Mutations in a nanobody directed at an ArsR family regulator

The target, a bacterial ArsR family transcriptional regulator: MAIIQQVEQPIDIPSTKAYAHLFHTLGDPTRLAIVQHLASGEHRVRDLRQHMGLAQSTVSKHVSYLVECGLLTARIEGRSTWYSLADPALLRTLISATEKVLEATGKPARLGPHLHKSGVLPSTSESSAAATHLGGK

The starting binder, a 115-residue nanobody: QVQLVESGGGLVQAGGSLRLSCAASGFRFSRYVIYWYRQAPGKEREWVAAINGDGSDIEYADSVKGRFTISRDNAKNTVYLQMNSLKPEDTAVYYCYVDLGEDYWGQGTQVTVSA

Computed backbone of the complex, before any changes:
Amino acid sequence: MAIIQQVEQPIDIPSTKAYAHLFHTLGDPTRLAIVQHLASGEHRVRDLRQHMGLAQSTVSKHVSYLVECGLLTARIEGRSTWYSLADPALLRTLISATEKVLEATGKPARLGPHLHKSGVLPSTSESSAAATHLGGK
Amino acid sequence: QVQLVESGGGLVQAGGSLRLSCAASGFRFSRYVIYWYRQAPGKEREWVAAINGDGSDIEYADSVKGRFTISRDNAKNTVYLQMNSLKPEDTAVYYCYVDLGEDYWGQGTQVTVSA
Repeated sequence: MAIIQQVEQPIDIPSTKAYAHLFHTLGDPTRLAIVQHLASGEHRVRDLRQHMGLAQSTVSKHVSYLVECGLLTARIEGRSTWYSLADPALLRTLISATEKVLEATGKPARLGPHLHKSGVLPSTSESSAAATHLGGK
Repeated sequence: QVQLVESGGGLVQAGGSLRLSCAASGFRFSRYVIYWYRQAPGKEREWVAAINGDGSDIEYADSVKGRFTISRDNAKNTVYLQMNSLKPEDTAVYYCYVDLGEDYWGQGTQVTVSA
């Protein structure tokens, strides 16, 4: 009686590239910092640069990578563009899975509290309003 | 290569209409805000309208509200500006613009509105 060997599934190259692209986009400390800021609420590029101490062109480039990947969305207000996470709940699910992997590999770490499991948006409207009042001029 | 190419400009009498197009390539068009700007002779370039990636959020400059309509066709990588009730003060070169971390401008299309 022949033993049936389990057939190895072929590698789906297009799918592998899609995962690699997403992970490459998130595999940057500056872009992860941008994501953490945006978890607390929408920001303009100038607000992000102020928080991060980076040149505006640098922040704009990182934001464009996140937009290109589909992780950010934009709201228009006059001449200003306000960026936010396209799907905060979905991104938090990915971050939670990553935290479990980091824990299992002996390097436990958590991203900022706005990406934690609660799903409740923090009360950032007061902070955003204050920042808009002061940062707008 | 990122390209923005405007078309549809021309000469029209006051009260008339024109439809501008901006064909885009070289980036994920459907994910970015696209802007229309214009520049009249001797003046600074001014913002006219903007539309976000999926078209769910649109804004206009006060001077064109109710007369101009921005729209996009993501299948054709094209944004449109329908301009109705044109006035001589709408005379300008019209540009489409996108922020990809650097500024990208089209070459512009001339709109001339005669009295």

The site has two parts. The binder's CDR1 and CDR3 loops meet a target helix carrying Ser64, Val67 and Glu68. CDR2 and nearby residues meet the target's strands and connecting loop, from Ala74 to Thr81, with Ile76 at the center. Numbering is sequential along each chain and follows no antibody scheme.

Every structure here, and every gain, loss or tie, is a computational estimate, not a measurement. Each variant is made from the best design so far, the incumbent, and compared with it. Mutations are always in the binder.

1. The Tyr32 to Asn variant's predicted affinity sinks below the incumbent's. In CDR1, Tyr32 lies against the target's Ser64, Val67 and Glu68, hydrogen bonding to Glu68 and the Ser64 backbone. The variant yields no reliable pose, but the short, polar Asn plausibly cannot cover the helix as a ring does.

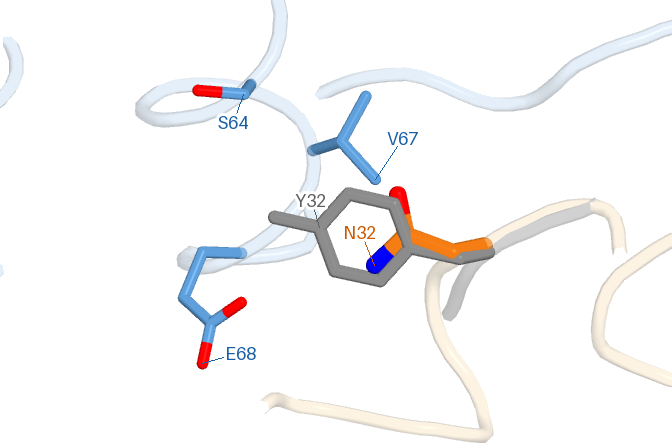
Tyr32 to Asn, laid onto the earlier pose beside Ser64, Val67 and Glu68, with the old side chain gray, the new one orange and target residues blue. In every panel, a dashed line is a polar contact in that particular model; the text goes by what most predictions agree on, which may be fewer bonds.

2. Versus the incumbent, the Tyr32 to Gln variant is probably the weaker binder. Its placement is also uncertain. Gln reaches farther than Asn, so extra length alone does not appear to replace the ring's broad face.

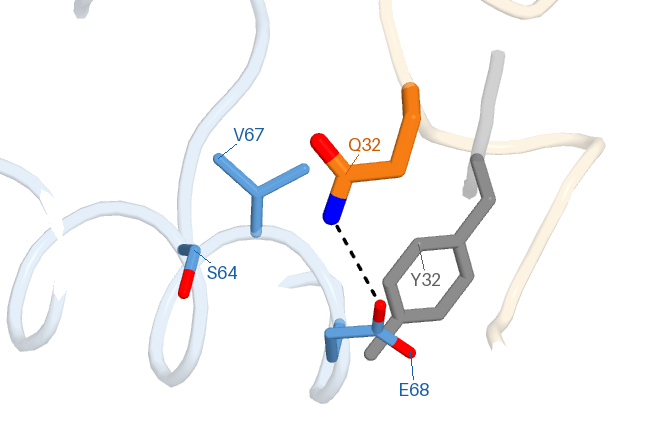
Tyr32 to Gln, with the target's Ser64, Val67 and Glu68.

3. For the Phe27 to Leu variant, the predicted strength of binding shrinks. Phe27, in CDR1, only grazes the target's Glu68, and the variant has no dependable pose. So small a contact explains little, though the ring may support the loop's shape.

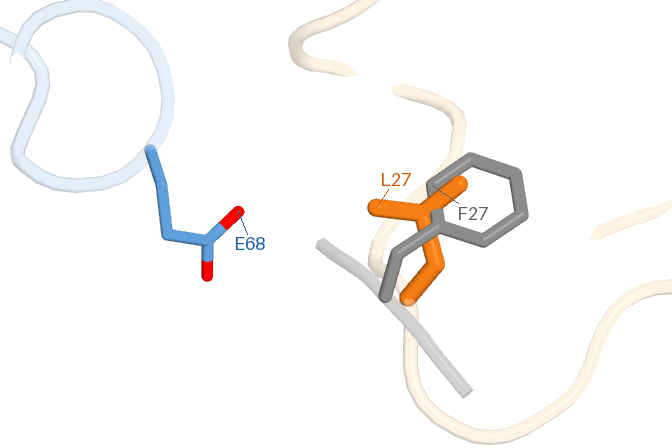
Phe27 to Leu, near the target's Glu68.

4. With Tyr32 to Phe, the computed affinity for the target rises. Phe keeps the packing against Ser64, Val67 and Glu68 but gives up the hydrogen bonds. Meanwhile the binder's Arg28 trades a backbone hydrogen bond to Glu68 for a salt bridge with it. Taken with the amide variants, this suggests that the ring matters and the hydroxyl is dispensable. This variant becomes the incumbent.

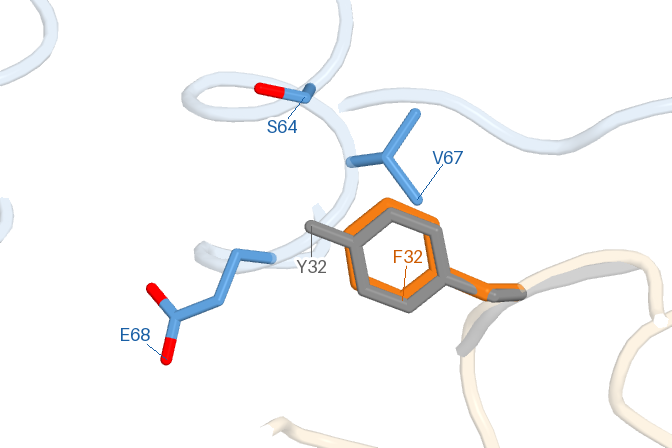
Tyr32 to Phe, with the target's Ser64, Val67 and Glu68.

5. Gly101 to Thr brings a large predicted loss in complex formation. Gly101, in CDR3, skims the target's Ser57, Ser60, Lys61 and Ser64, and the variant cannot be placed with confidence. A branched side chain may crowd the helix, or the loop may need a backbone shape that glycine readily adopts.

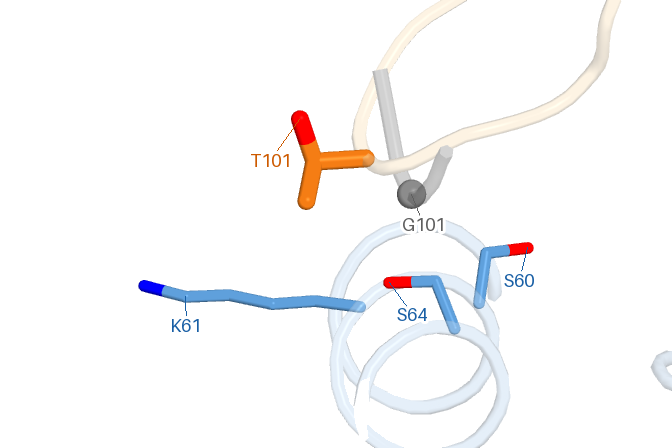
Gly101 to Thr, beside the target's Ser60, Lys61 and Ser64.

6. The Gly101 to Tyr variant's modelled affinity drops far below the incumbent's. The new ring rests against the target's Ser64, Tyr65 and Glu68 and hydrogen bonds to Glu68, while the binder's Arg28 reverts from its salt bridge to a backbone hydrogen bond. The added contacts evidently fail to compensate. Since Thr also fares badly, losing glycine itself may be the shared cost.

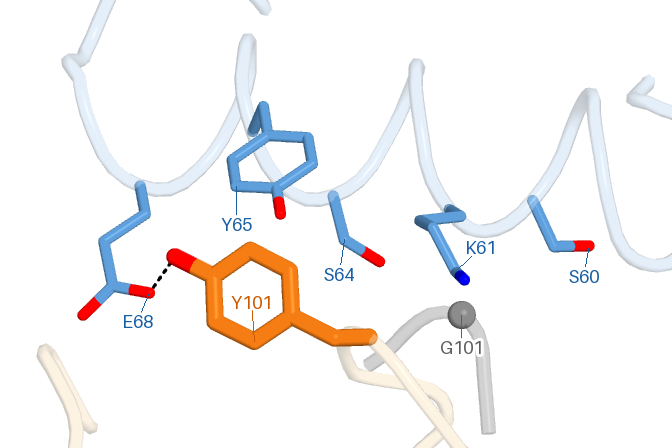
Gly101 to Tyr, with the target's Ser60, Lys61, Ser64, Tyr65 and Glu68.

7. Against the incumbent, the Arg31 to His variant is predicted to bind more weakly. In CDR1, Arg31 lies along the target's Val67, Glu68 and Gly70 and hydrogen bonds to the backbone of Glu68 and Cys69. His touches Ser64, Val67 and Glu68 without those bonds, and the pose shifts. The binder's Arg28 gains contacts with Ser64 and Tyr65, but Phe32 leaves Val67 and Glu68, and Trp47 leaves Arg79. The backbone bonds may help hold the binder in register.

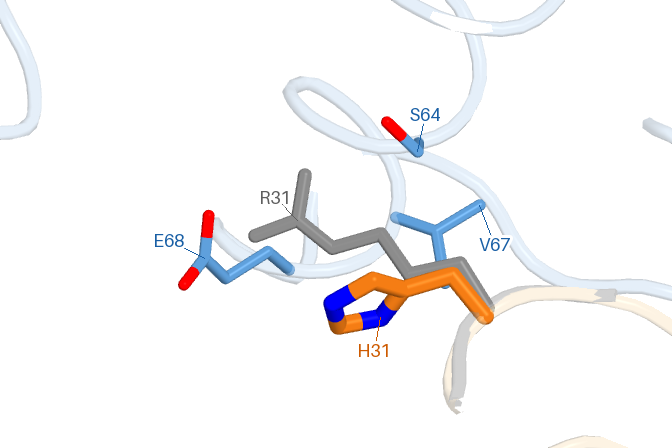
Arg31 to His, with the old binder laid onto the new pose beside the target's Ser64, Val67 and Glu68.

8. For the Asp57 to Tyr variant, expected binding strength shrinks sharply. Asp57, in CDR2, sits against the target's Arg75 and Ile76 and hydrogen bonds to the Ile76 backbone. No trustworthy pose emerges for Tyr, which may be too bulky for so close an approach to the strand.

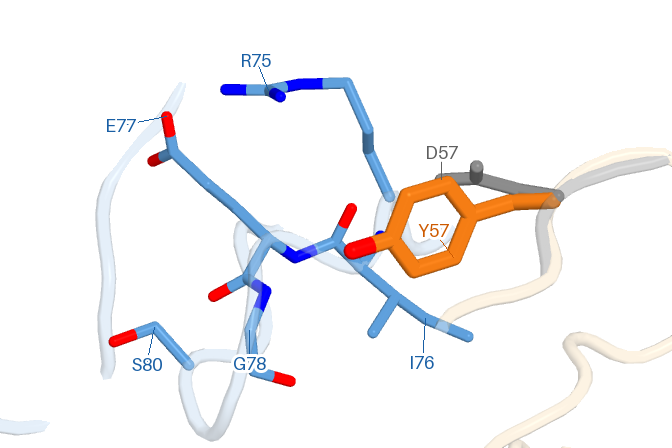
Asp57 to Tyr, laid onto the earlier pose near the target's Arg75, Ile76 and Glu77.

9. With Asn52 to Leu, predicted affinity falls steeply. Asn52, also in CDR2, hydrogen bonds to the backbone of the target's Ala74 and leans on Ile76. The variant's pose is unresolved, but a Leu side chain, though similar in size, cannot hydrogen bond and would probably leave that backbone without its partner.

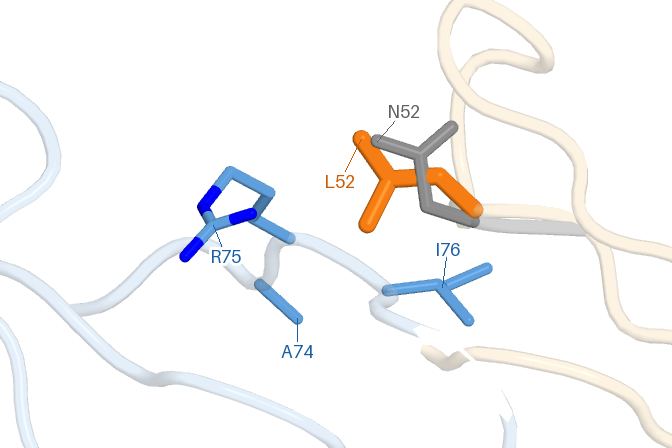
Asn52 to Leu, laid onto the earlier pose beside the target's Ala74, Arg75 and Ile76.

10. Arg28 to Asn, Arg31 to Tyr and Gly101 to Ser together cause a large computed loss in binding. The variant, which has no reliable pose, removes the arginine that pairs with the target's Glu68, the arginine that bonds to the backbone of Glu68 and Cys69, and the CDR3 glycine. Any of these could be costly, and their effects cannot be separated.

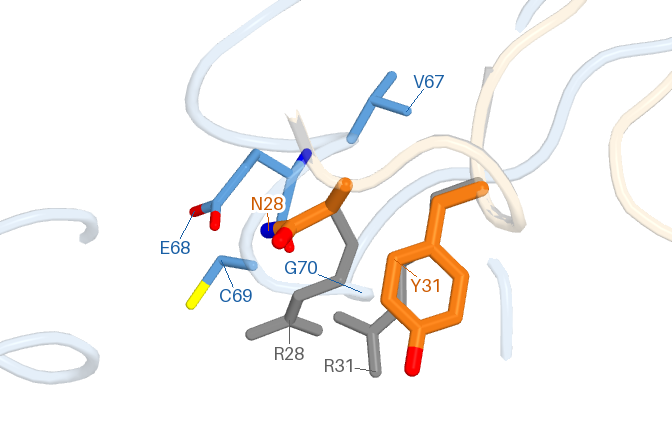
Arg31 to Tyr and Arg28 to Asn, laid onto the earlier pose near the target's Val67, Glu68, Cys69 and Gly70.

11. The Glu59 to Ser variant's affinity probably rises above the incumbent's. Glu59, in CDR2, lies against the target's Ile76 and Glu77, whereas Ser nestles against Gly78 and hydrogen bonds to its backbone. The gain may come from that bond and from removing a negative charge beside Glu77. Ser59 is carried forward.

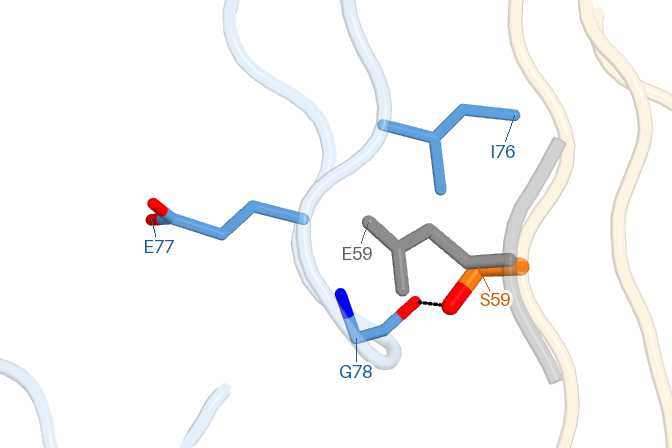
Glu59 to Ser, with the target's Ile76, Glu77 and Gly78.

12. Compared with the incumbent, the Phe29 to Asn variant is probably the weaker binder. Neither residue keeps steady contact with the target from this CDR1 position, but the neighboring Arg28 loses its packing against Glu68. The effect seems indirect, perhaps a change in the loop's shape.

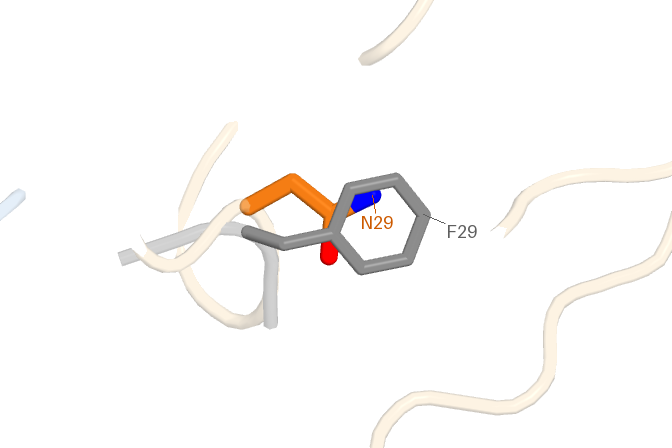
Phe29 to Asn, with no target residue close enough to be drawn.

13. For the Glu102 to Asp variant, the predicted strength of binding stays about the same. Glu102, in CDR3, has no lasting target contact, while Asp forms a salt bridge with the target's Lys61. Such pairs often repay little more than the cost of displacing water, which may apply here. The incumbent keeps Glu102.

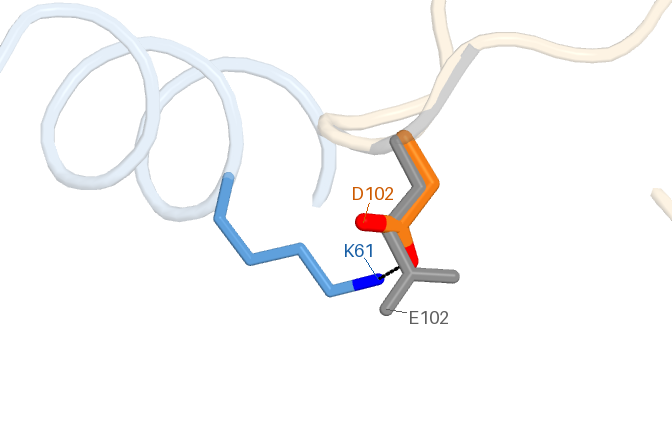
Glu102 to Asp, with the target's Lys61.

14. With Asp57 to Ser, modelled affinity rises. Ser keeps the contact with the target's Arg75 and the hydrogen bond to the Ile76 backbone, though it no longer packs against Ile76. No new contact explains the gain. Given the result with Tyr, the position seems to suit a small polar residue, and a neutral one may be easier to bury. Ser57 joins the incumbent.

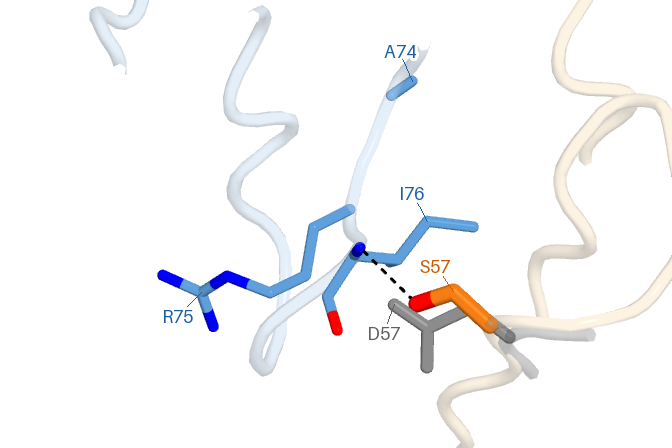
Asp57 to Ser, beside the target's Ala74, Arg75 and Ile76.

15. Phe29 to Asn, Ser30 to Phe and Arg31 to Asn, all in CDR1, together give a predicted gain in binding. Asn29 now rests against the target's Glu68 and hydrogen bonds to its side chain and backbone. Asn31 packs against Val67 and Glu68 and bonds to their backbone, replacing the arginine's bonds to Glu68 and Cys69. Phe30, like Ser30, makes no steady target contact.

Elsewhere, the binder's Arg28 gains packing and a hydrogen bond with the target's His21, and Asp99 bonds to Ser60, while Leu100 loses its backbone bond to Ser64. Asn29 alone was unfavorable, so its value appears to depend on context, and no single mutation can be credited. All three are carried forward.

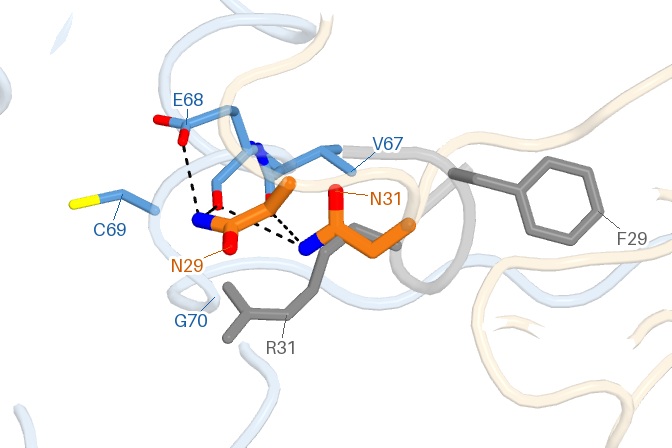
Arg31 to Asn and Phe29 to Asn, with the target's Val67, Glu68, Cys69 and Gly70.

16. The Asp99 to Thr variant's computed affinity sinks far below the incumbent's. Asp99, in CDR3, hydrogen bonds to the target's Ser60, which Thr only brushes. The lost bond probably contributes, although the branched side chain may also disturb the loop.

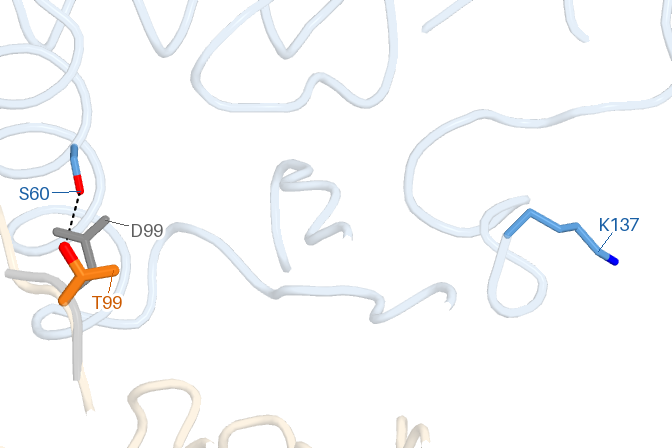
Asp99 to Thr, with the target's Ser60 and Lys137.

The best design overall is variant 15, which carries Asn29, Phe30, Asn31, Phe32, Ser57 and Ser59. It is predicted to bind far better than the starting nanobody, and its interface is modelled with confidence.

Its sequence: QVQLVESGGGLVQAGGSLRLSCAASGFRNFNFVIYWYRQAPGKEREWVAAINGDGSSISYADSVKGRFTISRDNAKNTVYLQMNSLKPEDTAVYYCYVDLGEDYWGQGTQVTVSA

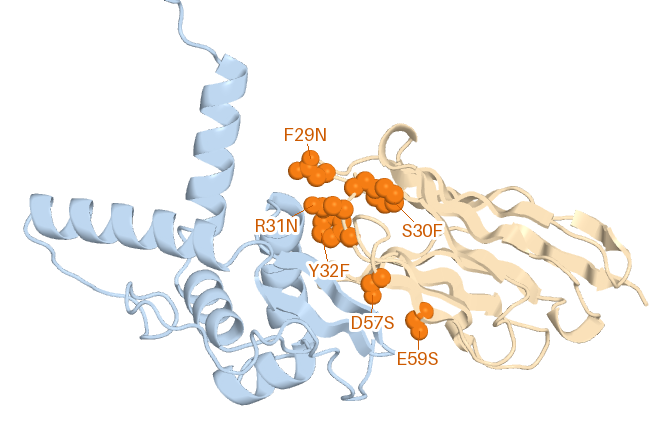
The whole final complex, with the target pale blue, the binder pale orange and side chains that differ from the start as orange spheres.

At the target's helix, the predictions favor an aromatic ring at binder position 32, with Phe preferred, covering Ser64, Val67 and Glu68. Around it, the best design pairs Arg28 with Glu68 and His21, and reaches the helix backbone through Asn29 and Asn31, introduced as a set with Phe30. In CDR3, the predictions favor Asp99 facing Ser60 and glycine at 101.

At the strands and loop, they favor compact, neutral side chains that hydrogen bond to the target's backbone: Asn52 to Ala74, Ser57 to Ile76 and Ser59 to Gly78. The binder's Val33 and Ala50 against Ile76, Tyr35 at Thr81 and Trp47 against Gly78 and Arg79 complete this patch but were never varied.

The predictions disfavor amides at 32, His at 31, Leu at 27 or 52, bulk at 57, Thr at 99, Thr or Tyr at 101, and replacing Phe29 with Asn on its own.